# Substitutions in a nanobody against a Myxococcota sulfurylase

The target is a sulfurylase from Myxococcota, possibly a single domain of it: MTASDADPYDLPPRVLAEVYDHARAEYPNECCGYLIGDGDDVEVVRCTNRQDELHATDPETFPRTARTAYQIAGRELLALVRSFDSDRPATIIYHSHPDVGAYFSEEDTRAALAAGYPVAYLVVDVRADRVAGAVLFVREGNRYVERRRFGPPPSA

The starting nanobody, numbered sequentially along its chain, is: QVQLQESGGGLVQAGESLRLSCAASGGTVSRYSMGWFRQAPGKEREFVASIIWSSGSTYAMDFVKGRFTISRDNSKNTLYLQMNSLKPEDTAVYYCAANPVAIIPIFPDDFEYWGQGTQVTVSS

Predicted starting complex, target first:
Amino acid sequence: MTASDADPYDLPPRVLAEVYDHARAEYPNECCGYLIGDGDDVEVVRCTNRQDELHATDPETFPRTARTAYQIAGRELLALVRSFDSDRPATIIYHSHPDVGAYFSEEDTRAALAAGYPVAYLVVDVRADRVAGAVLFVREGNRYVERRRFGPPPSA
Amino acid sequence: QVQLQESGGGLVQAGESLRLSCAASGGTVSRYSMGWFRQAPGKEREFVASIIWSSGSTYAMDFVKGRFTISRDNSKNTLYLQMNSLKPEDTAVYYCAANPVAIIPIFPDDFEYWGQGTQVTVSS
Repeated sequence: MTASDADPYDLPPRVLAEVYDHARAEYPNECCGYLIGDGDDVEVVRCTNRQDELHATDPETFPRTARTAYQIAGRELLALVRSFDSDRPATIIYHSHPDVGAYFSEEDTRAALAAGYPVAYLVVDVRADRVAGAVLFVREGNRYVERRRFGPPPSA
Repeated sequence: QVQLQESGGGLVQAGESLRLSCAASGGTVSRYSMGWFRQAPGKEREFVASIIWSSGSTYAMDFVKGRFTISRDNSKNTLYLQMNSLKPEDTAVYYCAANPVAIIPIFPDDFEYWGQGTQVTVSS
């Protein structure tokens, strides 16, 4: 990649490290949040995964728990949506997949298409003892396809 | 800035029906989700039903399924709650709410705009 062809999804290492820290902190639950800004100004916004509240409210309609799904809701969701018309819009929503790898499931695709947000999705592959990496997915038509891969964090 | 005004509340006998209306003004609701909540005296505000305006997709709590139907009229910018087979435990102030996000919301803090409420009283 050259400066004239700069990839807007070339995340700074500090940003990726913070997302990875969040994923480790929430294991064995999915973490979630979003990235605002661009270039060297990218900032991570951590969100609370409210999926267990959704599940507890109606487990028949919402059978998944925070171990296998995520839900950004309430004031955090409003802030995310309002950002799209702001000077520092969200461009990436992230979540983690505990113990199952960084893929974009049919459920992820269905939710992303229904929401229609102008964002890419970063999925973090988190395991009990490490982060194995992440994959960024972008919308092409009615599907989300891999755009970028990121390796595990450097050894501490 | 959307403004919401409920109407249609009142006193009814158990087993009767009532239709609540919520008129939205001050903007279009086409990008919104809307819903109904209720609050009985001394209790927390309780989610009843919601609708994604654009798609018409609805969600309602089990305690009202089969009895209450949420709907909307695009031409009138109005949300409805048809309440059939009313029971005394349905007595509450009913609130209309709106959220500028097209997902199925169920939490009170998902909703940015609220009406002032309309009283429904079901006599035993």

All structures and binding effects described here are computed, and none has been measured.

Mutant 1. F107I replaces a CDR3 phenylalanine that rests against the target's Arg50, Glu53, Leu54 and Ala73. The mutant is predicted to bind more weakly than the starting design, which remains the incumbent. No reliable binding geometry emerges. Isoleucine is also hydrophobic, but it probably cannot cover this patch as a broad, flat ring does.

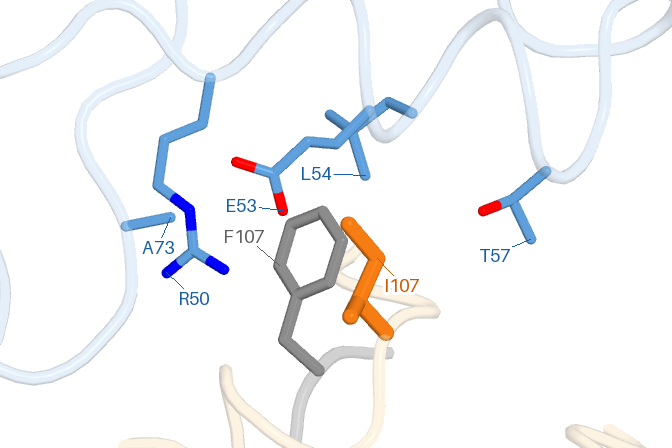
F107I beside target Arg50, Glu53, Leu54, Thr57 and Ala73, with the old side chain gray, the new one orange and target residues blue. Dashes in these pictures mark polar contacts in a single prediction; only those that persist from model to model count as bonds in the text.

Mutant 2. Y59S/A102H/F107L changes Phe107 along with Ala102, which grazes target Ala114. It also replaces Tyr59 in CDR2, which hydrogen-bonds to target Asp58 and lies against Asp58, Thr61 and Phe62. The combination ranks worse and is dropped. Its placement on the target is uncertain. Losing both aromatic rings is a plausible cause, although the substitutions cannot be judged separately.

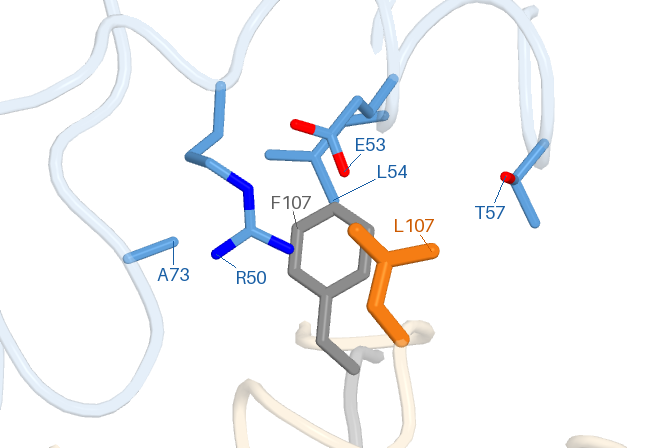
F107L with target Arg50, Glu53, Leu54, Thr57 and Ala73.

Mutant 3. E112Y removes a CDR3 glutamate that touches target Leu78 and forms a salt bridge with Arg82. The substitution is predicted to diminish binding, so Glu112 stays. The complex cannot be modelled with confidence. The likely cost is the charge pairing, which a neutral tyrosine cannot supply.

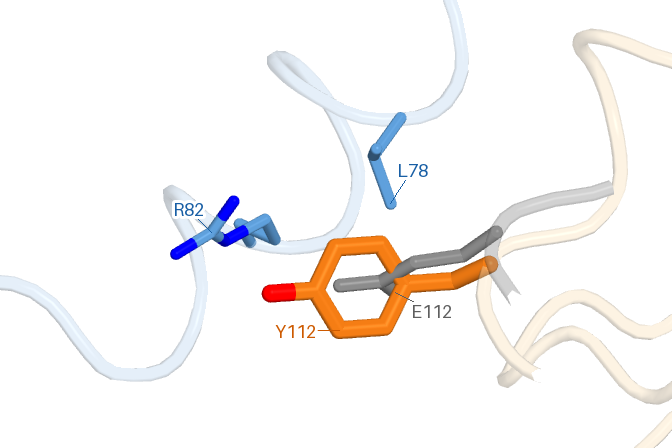
E112Y with target Leu78 and Arg82.

Mutant 4. P105L alters a CDR3 proline that has no lasting contact with the target. This mutant is predicted to bind more tightly and becomes the incumbent. Leu105 brushes target Leu77. So light a hydrophobic contact may be only part of the reason, since removing proline also frees the loop's backbone.

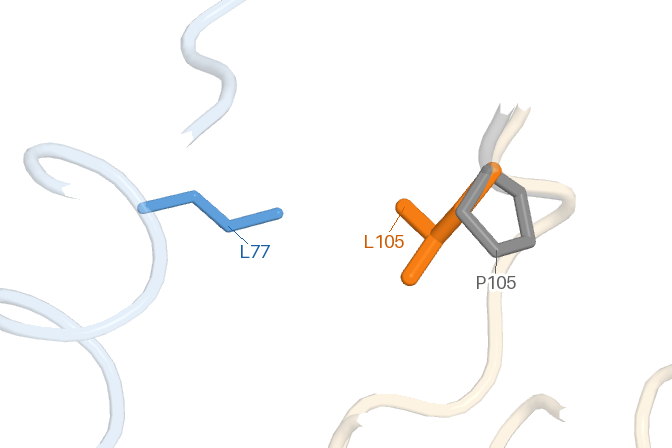
P105L with target Leu77.

Mutant 5. I52T puts a polar side chain at a CDR2 position that does not engage the target. Predicted binding is essentially unchanged, and the incumbent stands. Thr52 also stays clear of the target, which probably explains the tolerance.

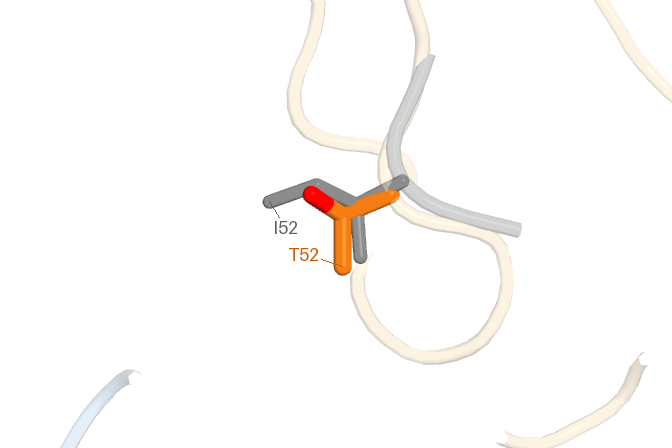
I52T, with no target residue near enough to draw.

Mutant 6. N99D replaces an asparagine near the start of CDR3 that lightly touches target Leu78. The mutant ranks far worse and is discarded. It has no dependable modelled placement. Aspartate is nearly the same size as asparagine, so the likely problem is a negative charge beside a hydrophobic side chain.

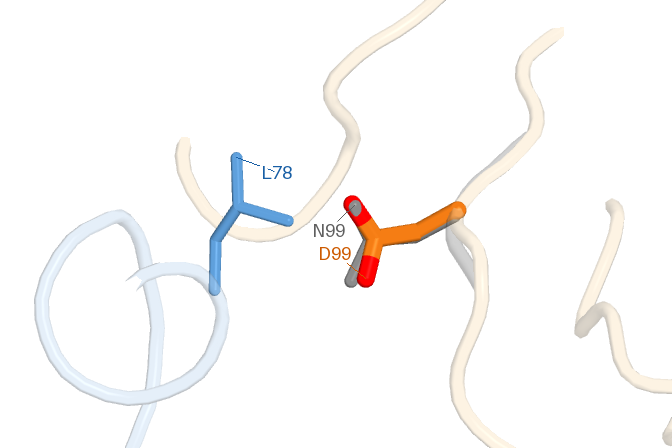
N99D laid onto the earlier design's pose, with target Leu78.

Mutant 7. D110Y replaces a CDR3 aspartate that hydrogen-bonds to the backbone of target Gly74. The result is expected to be a much weaker binder, and Asp110 is retained. How the mutant would dock is unresolved. A bulky ring probably cannot reproduce the close approach of a short carboxylate to the backbone.

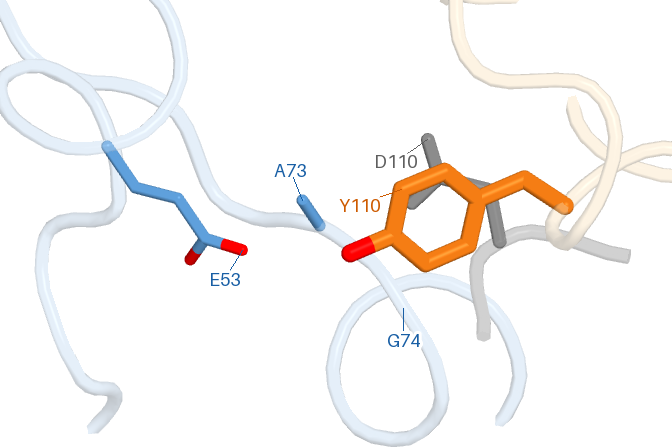
D110Y with target Glu53, Ala73 and Gly74.

Mutant 8. N99S shortens the asparagine at the edge of target Leu78. The substitution is predicted to boost binding greatly, and this mutant takes over as incumbent. Ser99 touches Leu78 just as lightly, so the contacts do not explain the gain. A small, uncharged side chain may let CDR3 settle into a more suitable shape.

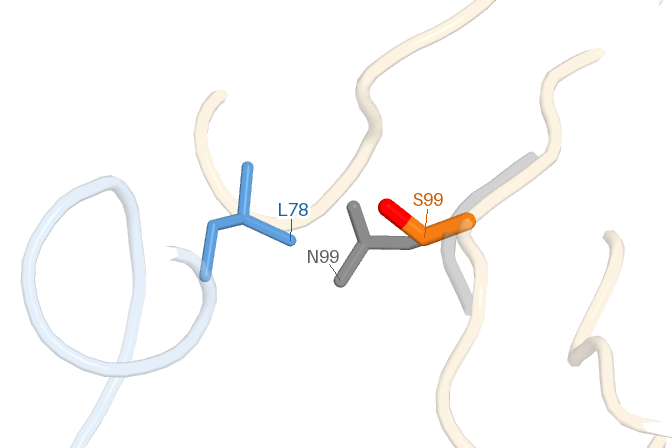
N99S with target Leu78.

Mutant 9. V29L/I52T/F111Y changes one residue in each CDR, none of them in sustained contact with the target. The mutant ranks better, and all three substitutions pass into the new incumbent. The new side chains also stay off the target, so any benefit is presumably indirect, perhaps through loop support. I52T alone made little difference earlier, but no substitution can be credited individually.

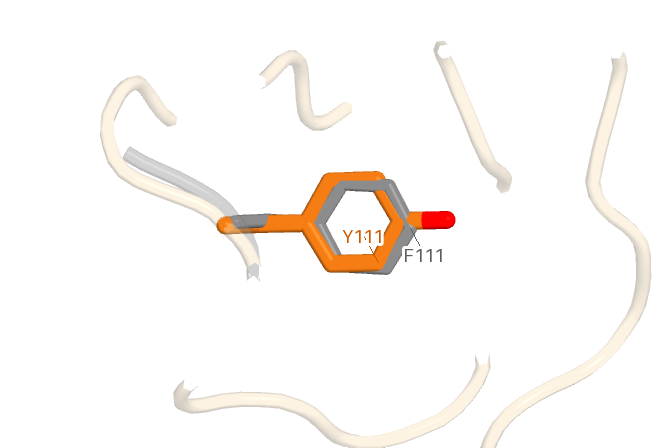
F111Y, with no target residue near enough to draw.

Mutant 10. F107K puts lysine in place of the ring that covers target Arg50, Glu53, Leu54 and Ala73. Much weaker binding is predicted, and the incumbent keeps Phe107. No trustworthy arrangement of the complex is found. Lysine could in principle pair with Glu53, but it brings positive charge near Arg50 and, like isoleucine, lacks the flat surface that this patch seems to prefer.

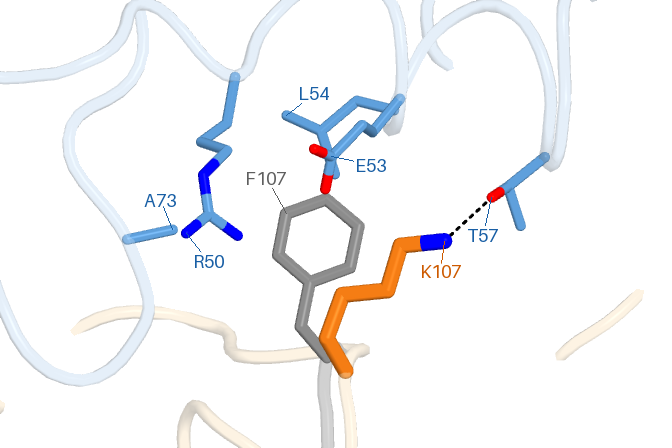
F107K with target Arg50, Glu53, Leu54, Thr57 and Ala73.

Mutant 11. I106T changes a CDR3 isoleucine that sits against target Leu54 and Thr57. The mutant ranks about level with the incumbent and is not adopted. Thr106 keeps only a glancing contact with Leu54. The fuller packing of isoleucine therefore appears to contribute little.

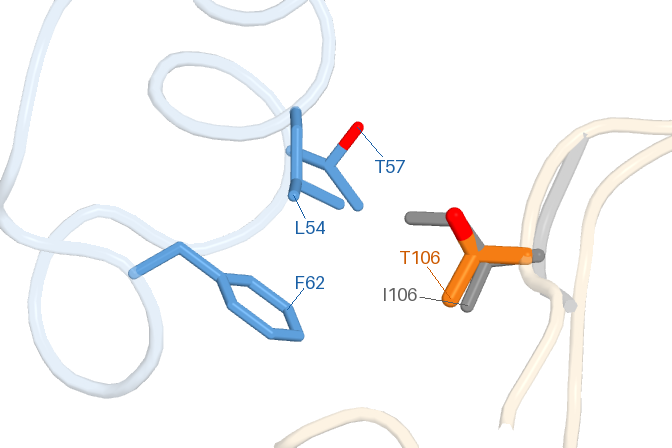
I106T with target Leu54, Thr57 and Phe62.

Mutant 12. S99R places a long, charged side chain where serine skims target Leu78. This is expected to be a far weaker binder, so Ser99 stays. Arg99 grazes target Leu77 instead, while the binder's Val101 loses its contact with Leu77 and its Leu105 meets target Gln71. These shifts suggest that arginine displaces the loop. Together with aspartate and serine, it points to a preference for a small, neutral residue here.

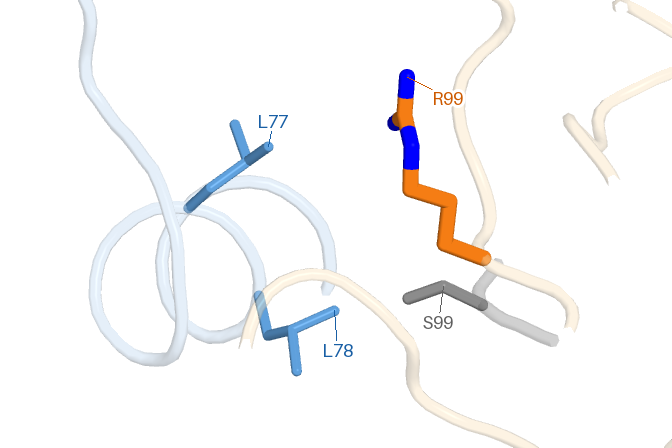
S99R with target Leu77 and Leu78.

Mutant 13. P100R replaces a CDR3 proline in light contact with target Leu78 and Val81. Predicted binding hardly changes, and the incumbent is kept. Arg100 forms a salt bridge with target Asp85. Exposed ion pairs compete with water, so this one may do no more than offset the loss of proline's contacts and rigidity.

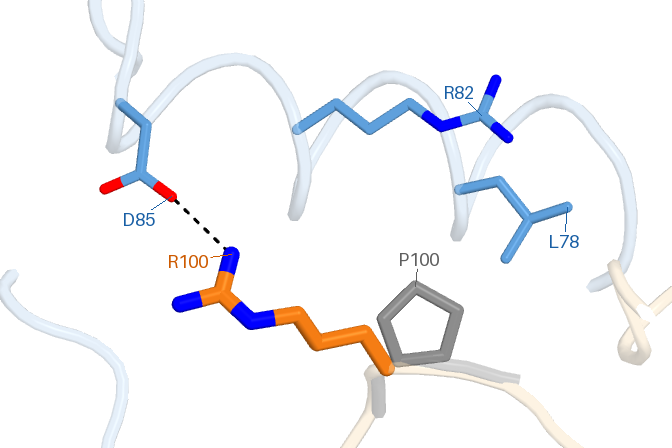
P100R with target Leu78, Arg82 and Asp85.

Mutant 14. Y59F/V101S/D109S alters Tyr59, the hydrogen-bond partner of target Asp58, and Val101, which nestles against target Leu77 and Val81. It also replaces Asp109, which forms a salt bridge with target Arg50 and touches Gly74. The mutant ranks far worse and is set aside. Its binding geometry is uncertain. It gives up a hydroxyl, a hydrophobic side chain and a charge together, and any of these losses could be responsible.

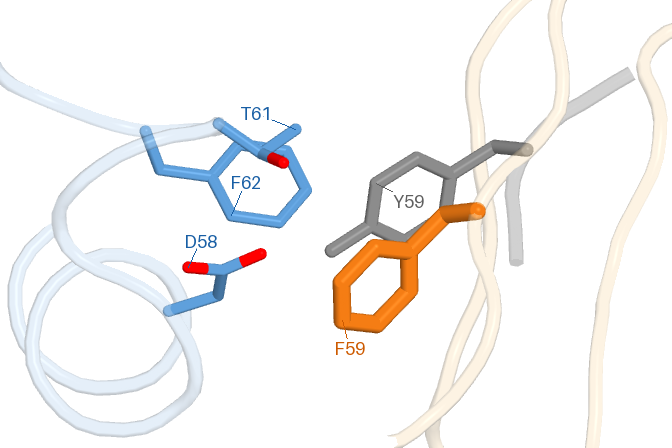
Y59F with target Asp58, Thr61 and Phe62.

Mutant 15. F107Y/D109N/Y113K changes Phe107 and Asp109, which both meet target Arg50, and Tyr113, which has no persistent target contact. The combination is predicted to diminish binding sharply and is not carried forward. No convincing complex is modelled. Asparagine cannot preserve the salt bridge, and the added hydroxyl at 107 may crowd its patch, but neither effect is isolated from the other or from Y113K.

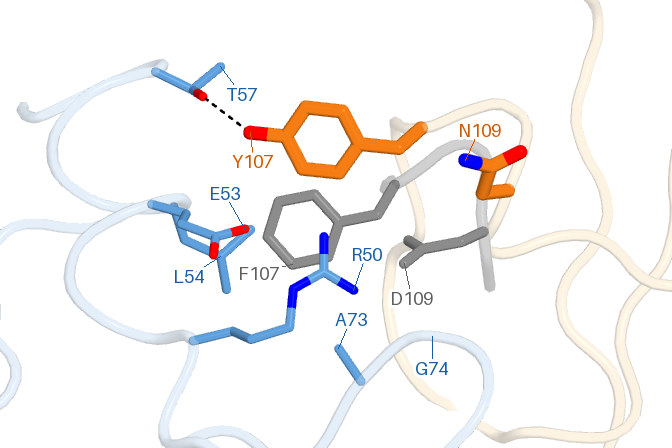
F107Y/D109N with target Arg50, Glu53, Leu54, Thr57, Ala73 and Gly74.

Mutant 16. Y59M/S99T/D110G replaces Tyr59 at target Asp58, Thr61 and Phe62, Ser99 beside target Leu78, and Asp110 at the backbone of target Gly74. The mutant is predicted to bind far more weakly, leaving the incumbent in place. Met59 retains only the Phe62 contact, Thr99 still skims Leu78, and Gly110 merely brushes Gly74, Arg75 and Leu78. Elsewhere, the binder's Ile103 moves from target Ala115 to Leu77, its Leu105 presses against Leu77, and its Asp62 nears the like-charged target Asp58. The lost hydrogen bonds at 59 and 110 are plausible causes, though the blame cannot be divided.

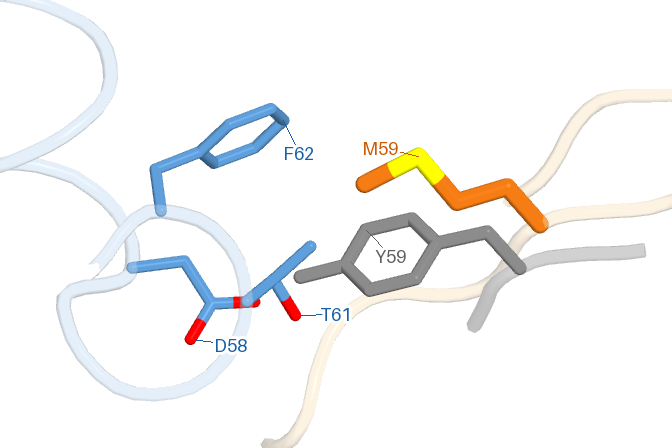
Y59M with target Asp58, Thr61 and Phe62.

The best design overall is mutant 9, which carries V29L/I52T/N99S/P105L/F111Y. It ranks far better than the start, and its interface is predicted with confidence. Its sequence is: QVQLQESGGGLVQAGESLRLSCAASGGTLSRYSMGWFRQAPGKEREFVASITWSSGSTYAMDFVKGRFTISRDNSKNTLYLQMNSLKPEDTAVYYCAASPVAIILIFPDDYEYWGQGTQVTVSS

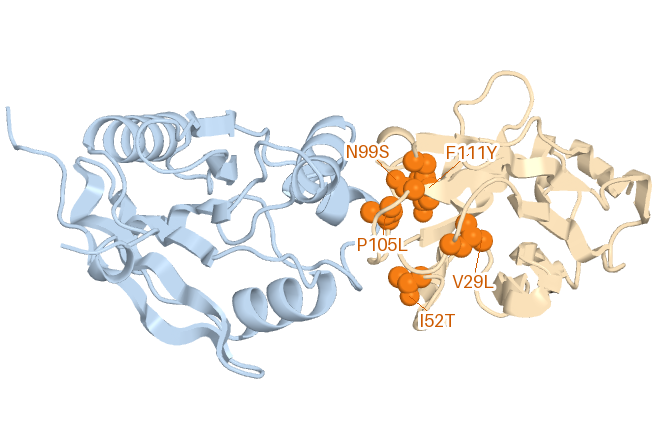
The final complex, with the target pale blue, the binder pale orange and side chains that differ from the start as orange spheres.

Against this target, the predictions favor keeping phenylalanine at binder position 107, over target Arg50, Glu53, Leu54 and Ala73. They also favor acidic residues along CDR3: Asp110 for the target's Gly74 backbone and Glu112 for its Arg82. Asp109 at target Arg50, Tyr59 at target Asp58, Thr61 and Phe62, and the hydrophobic Val101 at target Leu77 and Val81 also look worth keeping, although they were changed only in combinations. The binder's Met61 and Ile103 touch target Thr57 and Ala115, respectively, but remain untested.

The predicted gains come from the margins of the interface and beyond: a small, neutral serine at 99, leucine at 105, and V29L/I52T/F111Y as a group. Threonine at 106 and arginine at 100 are tolerated without apparent benefit. The predictions argue against a charge at 99, isoleucine or lysine at 107, and trading the carboxylate at 110 or 112 for a bulky ring.